# Fitting a Nanobody to a Greasy, Acid-Rimmed Patch on CheC

Some protein surfaces are easy to describe and hard to satisfy. This one belongs to CheC, a bacterial chemotaxis protein from Bacillaceae that helps switch off the signaling protein CheY by removing its phosphate. The patch combines three kinds of surface: helices lined with oily side chains, acidic residues scattered among them, and a strand whose backbone can pair with a visiting loop. A binder must cover the oil, answer the acids and keep its own loop in register with the strand.

Target (CheC): MQIEKLTSVQLDVLREIGNIGAGNAATSMSLLTNQKVDMDVPVVQLIPFGQVMELIGGADELVVAIYLRILGEAPGTVYFIMSLAEAEQLVRQIIHDNSFTLGMEEEIDDFAISALMEAGNILTGSYLSALSDFININMQPSIPNLAIDMAGAILSVGLIELSNVTDYAIVIDTRMNNDEDRNRFKGHFFLLPDTETVPKIFNALGIDYYE

The binder is a nanobody, numbered here sequentially along its chain.

Starting nanobody: DVQLVESGGGLVQAGGSLRVSCAASGRTSSIKFMGWFRQAPGKEREFVAAIRWENGGPYYADSVKGRFTISRDSAKNTVYLQMNSLKPEDTAVYYCAAQVTLPHYPGSTIILRMYWGQGTQVTVSS

Folding the sequences together gives this model.
Amino acid sequence: MQIEKLTSVQLDVLREIGNIGAGNAATSMSLLTNQKVDMDVPVVQLIPFGQVMELIGGADELVVAIYLRILGEAPGTVYFIMSLAEAEQLVRQIIHDNSFTLGMEEEIDDFAISALMEAGNILTGSYLSALSDFININMQPSIPNLAIDMAGAILSVGLIELSNVTDYAIVIDTRMNNDEDRNRFKGHFFLLPDTETVPKIFNALGIDYYE
Amino acid sequence: DVQLVESGGGLVQAGGSLRVSCAASGRTSSIKFMGWFRQAPGKEREFVAAIRWENGGPYYADSVKGRFTISRDSAKNTVYLQMNSLKPEDTAVYYCAAQVTLPHYPGSTIILRMYWGQGTQVTVSS
């Protein structure tokens, strides 16, 4: 299986899996925040690892990242990434404190860390559960990691182990919107399947393909 | 807190070599990675090299593979970057970075904190 040359049918399958996961994640976030959360149509790309930064808005962008490994039959990595401003708004809604502020220079409040991690657990859990049910493959999340820094720093360190296996990533990027009249609360979901996971997903979906 | 102090920057001719070092002090017991990022004028800060503290495993950006070598002295909490075959495009401020794992109360969540040095200038003349 050559990972570099996915067919249009294979890309459409990956987009559909992304839509199902994003739909369940949007539902769970709506419950957490008591606001309607909408999702944009997923963007699916096969890109070199060095280009992932461009999708986030640049390596110097200050972000909150929640990420974990997918364990079991379909290993990979999931990231949930948002700007500091978006993370601040999310925390305000979860802890019901409109005066809350989030910065890089001070120790982060324990309630803010707990709120961000609860959001991350719900989002990743809903996403993985929807995918696992859809493809009927066991996908178990690892203990999540929380990082707050420049996107380039977080992703460079986080991607080191992934590059040991392949030169390319399959990125399923979706945006979550937490505003009734427009896209106001934005976060990015990345699903970075390990190279060996792509054939397993297609086999589980019963898709025939020629080499 | 973790404090990072870089040293060893300077001016060198293209094709030359330079070694920079970074010493960590303070709460160093939970260092997961140490390494180097660089920032050229008008550009974003980019990854150069890192070393996994547990086993000394090195990682490199494609632009520096084969030319740069990262190493460590775990007893001194110090990381080194040996830069060979230097090019004018290697000119940048080189920042030491350390990723530290911290526990979060309550729970088992892993908090990753990045600490940064103040940077050391490396200038490669043509």
């Amino acid at each position: 299986m050559q990972i570099e040359k996915l067919t249009s049918v294979q890309l459409d399958v990956l987009r559909e899996i992304g839509n199902i996961g994003a739909g369940n994640a949007a539902t769970s976030m709506s419950l957490l925040t008591n606001q309607k959360v909408d999702m944009d149509v997923p963007v699916v790309q096969l890109i070199p690892f060095g280009q992932v930064m461009e999708l986030i808005g640049g390596a110097d962008e200050l972000v909150v990242a929640i990420y974990l490994r997918i364990l079991g039959e379909a290993p990979g990595t999931v990231y949930f990434i948002m700007s500091l401003a978006e993370a601040e708004q999310l925390v305000r809604q979860i802890i019901h404190d409109n005066s809350f502020t989030l910065g890089m220079e001070e120790e982060i409040d324990d309630f803010a860390i707990s709120a961000l991690m609860e959001a991350g657990n719900i989002l990743t859990g809903s996403y993985l559960s929807a995918l696992s049910d859809f493809i009927n493959i066991n996908m178990q999340p690892s203990i999540p990691n929380l990082a707050i820094d420049m996107a380039g720093a977080i992703l460079s360190v986080g991607l080191i182990e992934l590059s040991n296996v392949t030169d390319y990533a399959i990125v399923i990027d979706t945006r979550m919107n937490n505003d009734e009249d427009r896209n106001r609360f934005k976060g990015h979901f990345f699903l970075l399947p390990d190279t060996e996971t792509v054939p397993k997903i297609f086999n589980a979906l019963g898709i025939d393909y020629y080499e | 807190d973790v404090q990072l102090v870089e040293s060893g920057g300077g001016l060198v001719q293209a094709g030359g070599s330079l070694r920079v070092s970074c010493a960590a002090s303070g709460r160093t017991s939970s260092i997961k990675f140490m390494g180097w990022f660089r920032q050229a004028p008008g550009k974003e800060r980019e990854f150069v090299a890192a070393i996994r503290w547990e086993n000394g495993g090195p990682y490199y950006a494609d632009s520096v593979k084969g030319r740069f070598t990262i190493s460590r002295d775990s007893a001194k909490n110090t990381v080194y970057l040996q830069m060979n075959s230097l090019k004018p495009e290697d000119t940048a401020v080189y920042y030491c970075a350390a990723q530290v794992t911290l526990p979060h109360y309550p729970g088992s969540t892993i908090i990753l904190r990045m600490y940064w040095g103040q940077g050391t200038q490396v200038t490669v003349s043509s």

In the starting pose, the nanobody's Phe33 (CDR1) and Tyr59 (CDR2) lie against the target's helical Ile160, and Phe33 also covers Val157. Arg52 (CDR2) forms a salt bridge with the target's Glu161. In CDR3, the backbones of Ile110 and Leu112 hydrogen-bond with that of the target's Leu146, while His104 and Thr109 reach the helix carrying Ile113 and Met117.

No molecule here has been made or tested: structures and outcomes alike are computed, and every binding effect is a prediction. Each variant is compared with the parent, the best design so far.

## 1. Ile110Val and Met114Asp

This variant, with two CDR3 mutations, ranks far worse than the parent, which is kept. Ile110 rests on the target's Ile143 and pairs with the strand through its backbone; Met114 lies against the target's Asp149. With both changed, the model finds no pose it trusts. Placing Asp114 near another acid may cause repulsion, but the pair cannot be separated.

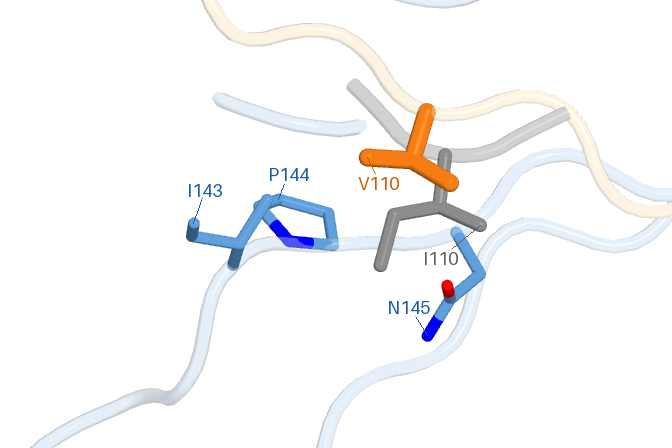
Ile110Val, with the old side chain gray, the new one orange and the target's Ile143, Pro144 and Asn145 blue. Here and below, any dashes link polar atoms that lie close in one sampled model; the description keeps to bonds found in a majority of the models.

## 2. Phe33Tyr and Leu112Val

Together, these mutations in CDR1 and CDR3 are expected to help, and the variant becomes the new parent. Tyr33 keeps Phe33's contacts with the target's Val157 and Ile160. Val112 gives up Tyr67, stays on Asn145, gains Ala147 and keeps its backbone bond to Leu146. The smaller Val112 may fit the strand more neatly, though Tyr33 could equally be responsible.

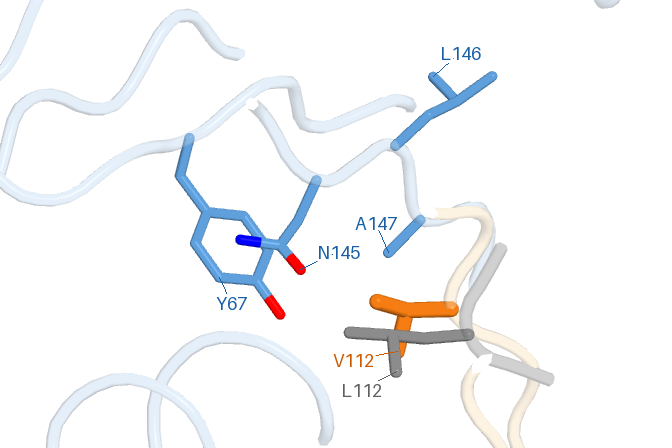
Leu112Val beside the target's Tyr67, Asn145, Leu146 and Ala147.

## 3. Asn55Asp and Met114Ile

Predicted binding is essentially unchanged by this pair, so the parent stays. Residue 55, in CDR2, has no steady target contact before or after. Ile114 remains against the target's Asp149 and adds Ala153 and Ile154, a reasonable match of oily surfaces. Meanwhile, the binder's Glu44 comes close to the target's Glu54, a like charge that may offset the gain.

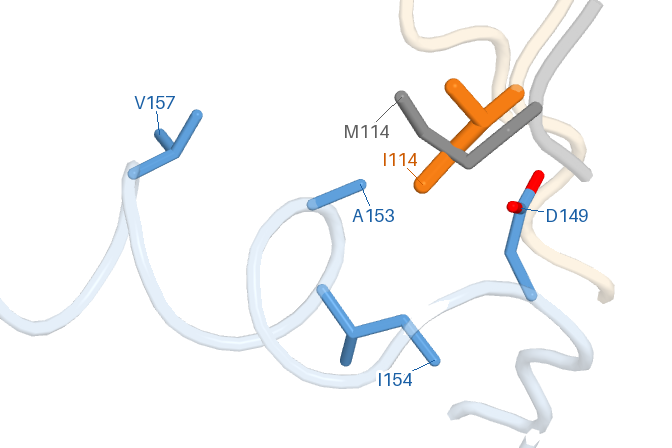
Met114Ile beside the target's Asp149, Ala153, Ile154 and Val157.

## 4. His104Tyr and Ile110Pro

The calculation strongly disfavors this CDR3 pair, and the parent is retained. His104 touches the target's Ile113 and Met117; Ile110 covers Ile143 and Asn145 while its backbone bonds to those of Pro144 and Leu146. No reliable pose survives. Proline lacks a backbone N–H and is rigid, so it may break this pairing, although Tyr104 changed too.

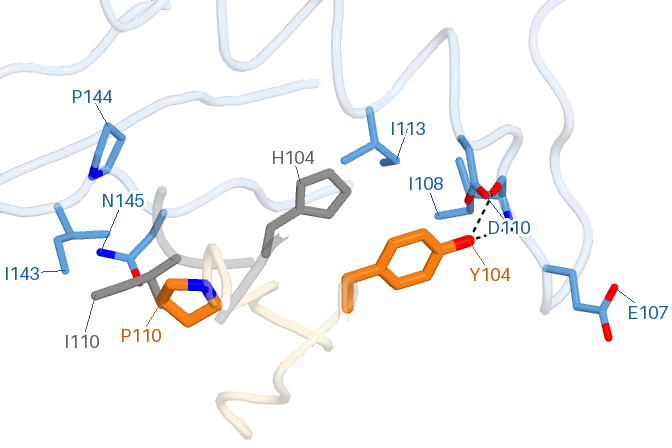
Ile110Pro and His104Tyr near the target's Glu107, Ile108, Asp110, Ile113, Ile143, Pro144 and Asn145.

## 5. Tyr59Trp and Ile110Met

With these two mutations, predicted binding is weaker, and the parent is unchanged. Met110 reproduces every contact of Ile110, including the backbone bonds. Trp59 still covers the target's Ile160 but swaps Asn164 for Ser163 and loses Tyr59's hydrogen bond to Glu161. That lost bond is a plausible cost, though Met110 is not cleared.

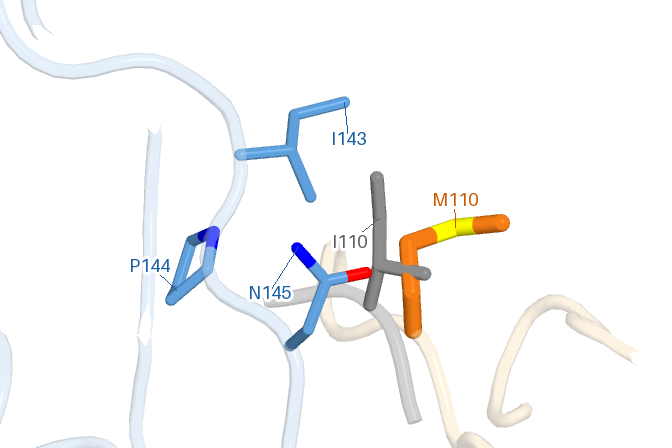
Ile110Met beside the target's Ile143, Pro144 and Asn145.

## 6. Ser108Thr and Val112Pro

This CDR3 variant ranks far worse, so nothing is carried forward. Ser108 only grazes the target's Ile143 and Pro144, whereas Val112 sits on Asn145 and Ala147 and bonds to Leu146 through its backbone. The model gives no dependable pose for the pair. Proline's missing N–H and stiff ring may again be at odds with strand pairing.

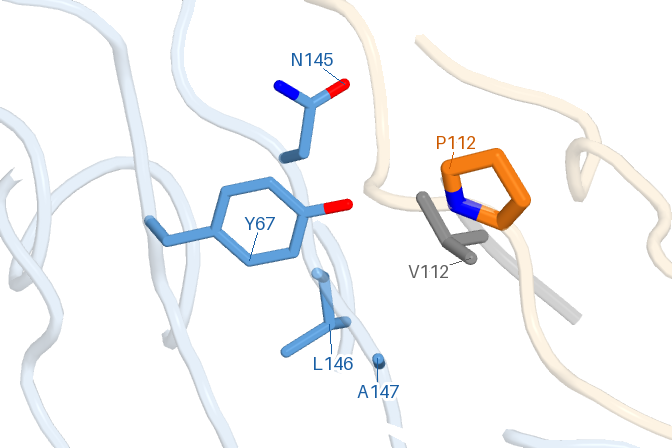
Val112Pro beside the target's Tyr67, Asn145, Leu146 and Ala147.

## 7. Tyr33Arg and Ile110Tyr

Predicted binding is much weaker with this pair, and the parent remains. Tyr33 covers the target's Val157 and Ile160, and Ile110 sits at Ile143 and Asn145; neither mutation leaves a pose that can be read with confidence. Replacing an aromatic ring with a charged chain over oily residues may be part of the trouble, but Tyr110 may share the blame.

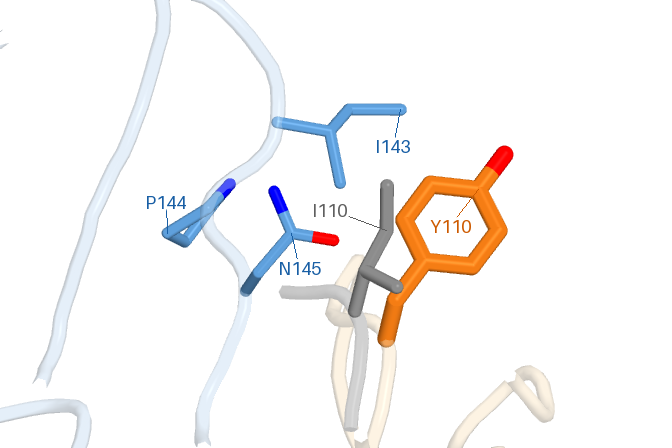
Ile110Tyr beside the target's Ile143, Pro144 and Asn145.

## 8. Gln99Val and Val112Ile

These CDR3 mutations are expected to hurt, and the parent is kept. Val99 holds Gln99's place on the target's Val157. Ile112 touches more than Val112 did, adding Tyr67 and Leu146 side-chain contacts without losing its backbone bond. Elsewhere, however, the binder's Arg52 loses its salt bridge with Glu161, which may outweigh the extra oily contact.

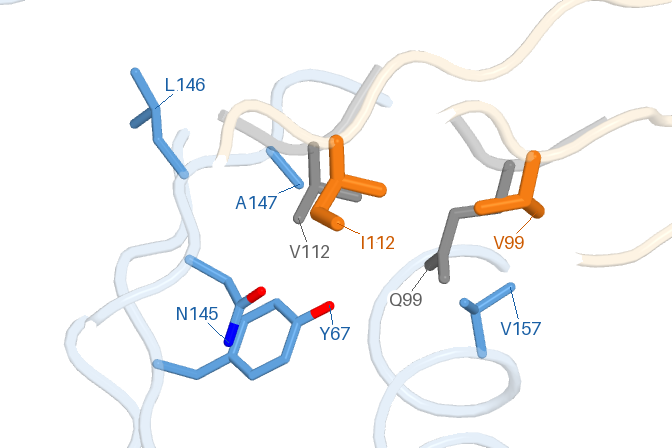
Val112Ile and Gln99Val near the target's Tyr67, Asn145, Leu146, Ala147 and Val157.

## 9. Tyr59Arg and Tyr105Leu

This variant ranks worse than the parent, which stays in place. Residue 105, in CDR3, has no steady target contact in either version. At 59, arginine keeps Ile160 and adds Leu159, but Tyr59's contact with Asn164 and hydrogen bond to Glu161 disappear. Opposite charge alone does not secure Glu161 in this pose, and losing that bond may explain the drop.

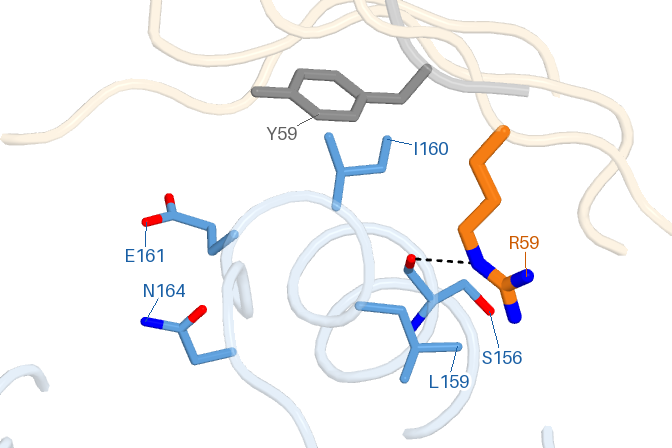
Tyr59Arg beside the target's Ser156, Leu159, Ile160, Glu161 and Asn164.

## 10. Ile110Pro and Val112Leu

The pair is heavily disfavored by the calculation, and the parent carries on. Both residues belong to the CDR3 stretch whose backbone pairs with the target around Leu146, and the model cannot place the mutated loop reliably. Leu112 was present in the starting design, which did have a pose, so Pro110 is the likelier culprit, again perhaps through lost backbone pairing.

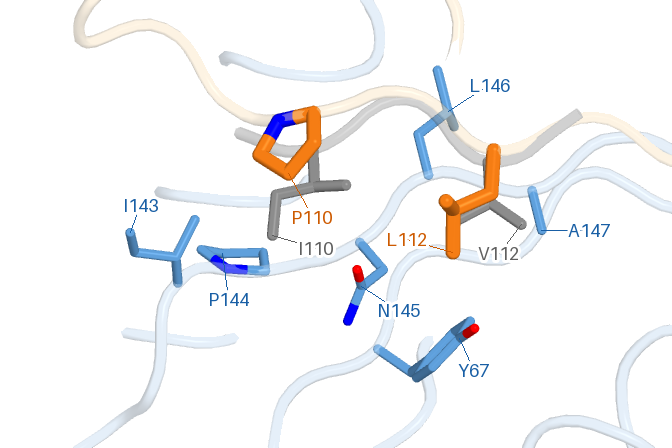
Val112Leu and Ile110Pro near the target's Tyr67, Ile143, Pro144, Asn145, Leu146 and Ala147.

## 11. Tyr33Ser and Ile111Gly

Predicted binding falls sharply with these mutations, leaving the parent as it was. Tyr33 had covered the target's Val157 and Ile160, and Ile111 had touched Leu146. Both replacements are far smaller, and no credible pose results. Lost oily and aromatic surface is a simple explanation, but it cannot be assigned to one position.

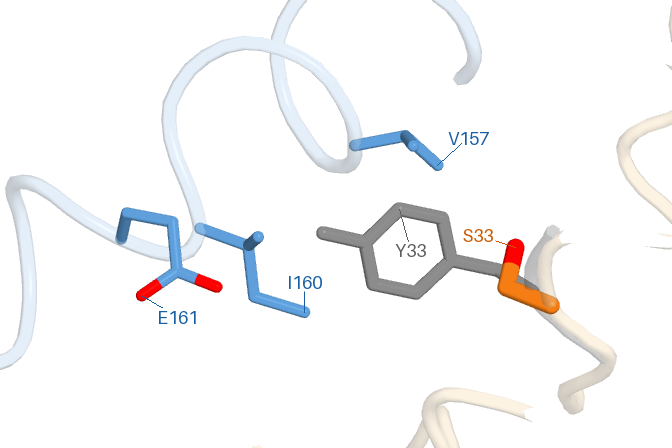
Tyr33Ser, laid onto the earlier design's pose, beside the target's Val157, Ile160 and Glu161.

## 12. Gln99Trp and Met114Asn

This CDR3 variant is expected to hurt, and neither mutation is adopted. Yet the contacts look richer: Trp99 stays on the target's Val157 and hydrogen-bonds to the backbone of Ala153, while Asn114 stays on Asp149 and hydrogen-bonds to it. The contacts do not explain the poorer ranking, a reminder that counting bonds is not enough.

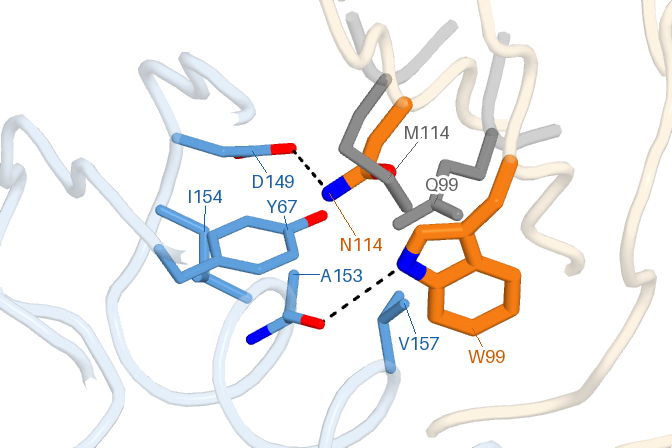
Met114Asn and Gln99Trp near the target's Tyr67, Asp149, Ala153, Ile154 and Val157.

## 13. Tyr33Gln and Tyr59Phe

With this pair, the variant ranks far worse, and the parent holds. Gln33 replaces an aromatic ring over the target's Val157 and Ile160 with a polar chain. Phe59 keeps its ring but lacks the hydroxyl of Tyr59, which hydrogen-bonds to Glu161. The model settles on no firm pose; losing the ring at 33 may matter, but both tyrosines changed.

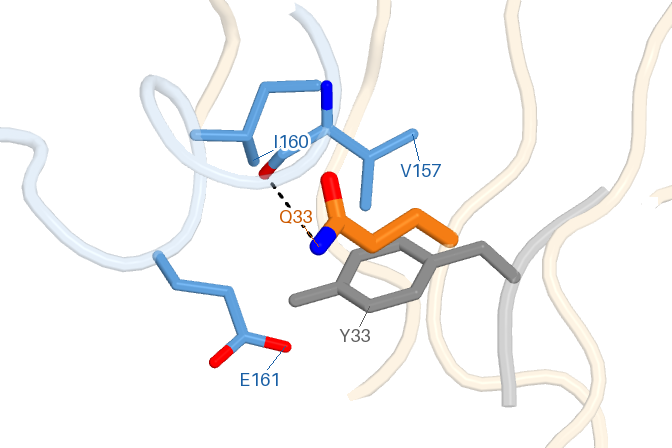
Tyr33Gln beside the target's Val157, Ile160 and Glu161.

## 14. Tyr33Lys and Arg113Lys

The calculation disfavors this variant by a wide margin, so the parent stands. Arg113, in CDR3, has no steady target contact, and lysine preserves its positive charge. Tyr33 covers the target's Val157 and Ile160. Since the model again loses its grip on the pose, suspicion falls mainly on Lys33, which removes the aromatic surface, though this pair does not prove it.

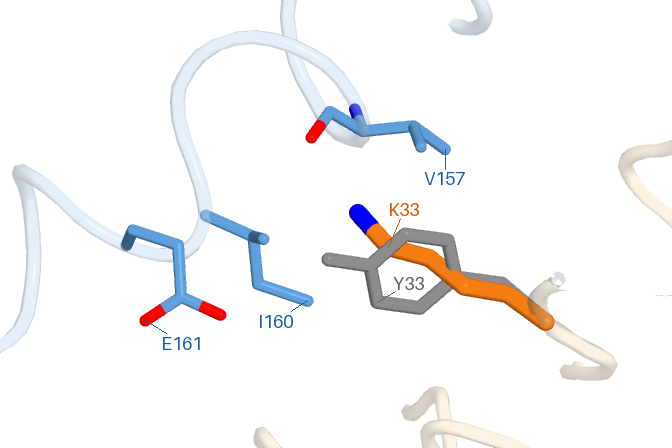
Tyr33Lys, laid onto the earlier design's pose, beside the target's Val157, Ile160 and Glu161.

## 15. Tyr59Trp and Thr109Leu

This pair leaves predicted binding about level, and the parent is not replaced. Trp59 loses the hydrogen bond to the target's Glu161 but covers Phe49, Ile160 and Ser163. Leu109 keeps Thr109's contact with Met117 and adds Pro144 and Leu146. The larger oily side chain at 109 may compensate for what is lost at 59.

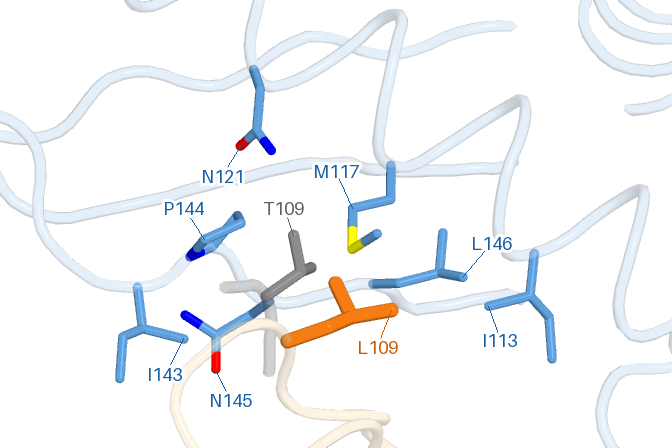
Thr109Leu beside the target's Ile113, Met117, Asn121, Ile143, Pro144, Asn145 and Leu146.

## 16. Gly57Ser and Ile110Arg

Predicted binding is far stronger with these mutations, and the variant becomes the parent. Ser57, in CDR2, has no steady target contact, nor did Gly57. Arg110 keeps Ile143 and both backbone bonds, to Pro144 and Leu146, but gives up Asn145. The binder's Glu44 gains a hydrogen bond to the backbone of Asp60 while nearing the like-charged Glu54, and Ile111 leaves Leu146. These modest shifts do not account for so large a gain.

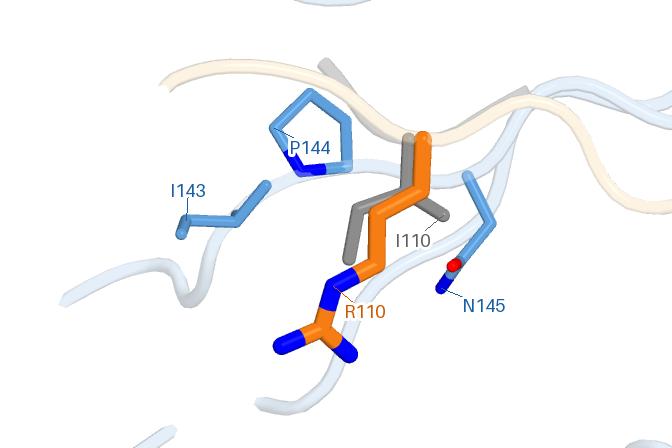
Ile110Arg beside the target's Ile143, Pro144 and Asn145.

## 17. His104Tyr and Ser108Asn

This CDR3 variant ranks better and is taken forward as the parent. In the preceding pose, His104 had only slight contact with the target's Ser114; Tyr104 now covers Ile113 and Met117. Asn108 rests on Ile143, which Ser108 merely grazed. Val112 loses Ala147. The larger aromatic surface of Tyr104 probably suits the oily helix, though Asn108 may contribute.

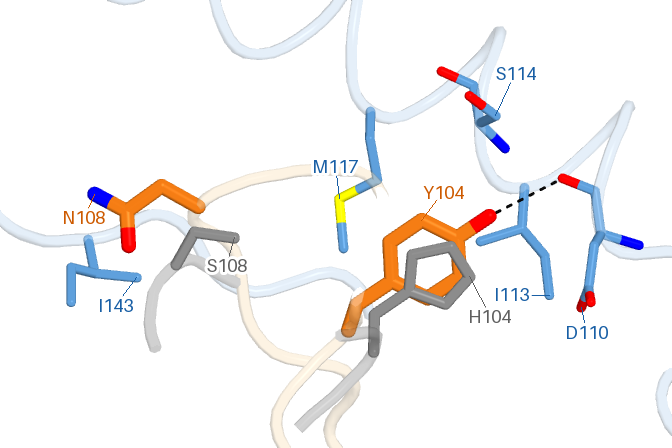
His104Tyr and Ser108Asn near the target's Asp110, Ile113, Ser114, Met117 and Ile143.

## 18. Tyr33Phe and Tyr59Gln

Together, these mutations make predicted binding much weaker, and the parent is kept. In that parent, both tyrosines hydrogen-bond to the target's Glu161. Phe33 still covers Val157 and Ile160, and Gln59 still touches Ile160, but both bonds to Glu161 are gone, as are Tyr59's contacts with Glu161 and Asn164. Leaving that acid without these partners is a likely cost.

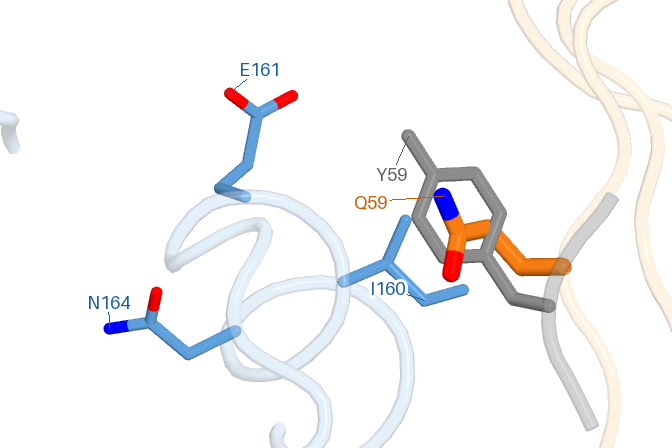
Tyr59Gln beside the target's Ile160, Glu161 and Asn164.

## The best design

The best design is the variant carrying Tyr104 and Asn108, built on the earlier gains. It differs from the start by Phe33Tyr, Gly57Ser, His104Tyr, Ser108Asn, Ile110Arg and Leu112Val, and its predicted binding is far stronger. In its confidently modelled interface, Arg110 hydrogen-bonds to the target's Asn145 and to the backbone of Ile143.

Final nanobody: DVQLVESGGGLVQAGGSLRVSCAASGRTSSIKYMGWFRQAPGKEREFVAAIRWENGSPYYADSVKGRFTISRDSAKNTVYLQMNSLKPEDTAVYYCAAQVTLPYYPGNTRIVRMYWGQGTQVTVSS

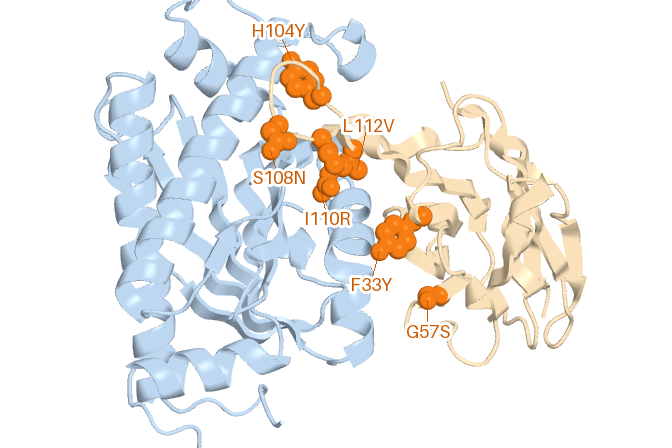
The whole complex, with the target pale blue, the nanobody pale orange and the side chains that differ from the start shown as orange spheres.

## What this target wants from a binder

Around the target's Val157, Ile160 and Glu161, the predictions favor aromatic side chains that can also hydrogen-bond. Tyrosine serves at binder positions 33 and 59. Arginine, serine, glutamine and lysine at 33 all coincide with a lost pose, though each had a partner mutation. At 59, tryptophan is tolerated in one pairing but not another, while arginine, phenylalanine and glutamine appear only in poorer variants. Arg52 adds a salt bridge to Glu161 worth preserving.

Along the target's strand, the binder's backbone pairing at 110 and 112 looks essential. Proline is best avoided at both positions. Arginine is the favored choice at 110 and valine at 112, although their gains came alongside other mutations.

Facing the target's Ile113 and Met117, a tyrosine at 104 is favored, with asparagine at 108 as its companion; their shares are unresolved. Near Asp149, an oily side chain at 114, methionine or isoleucine, is the safer prediction, since aspartate and asparagine both appear in poorer variants. Glutamine is the best supported choice at 99.

Above all, the predictions favor covering the oil with aromatic rings, giving Glu161 hydrogen-bonding and positively charged partners, and leaving the strand-pairing backbone undisturbed.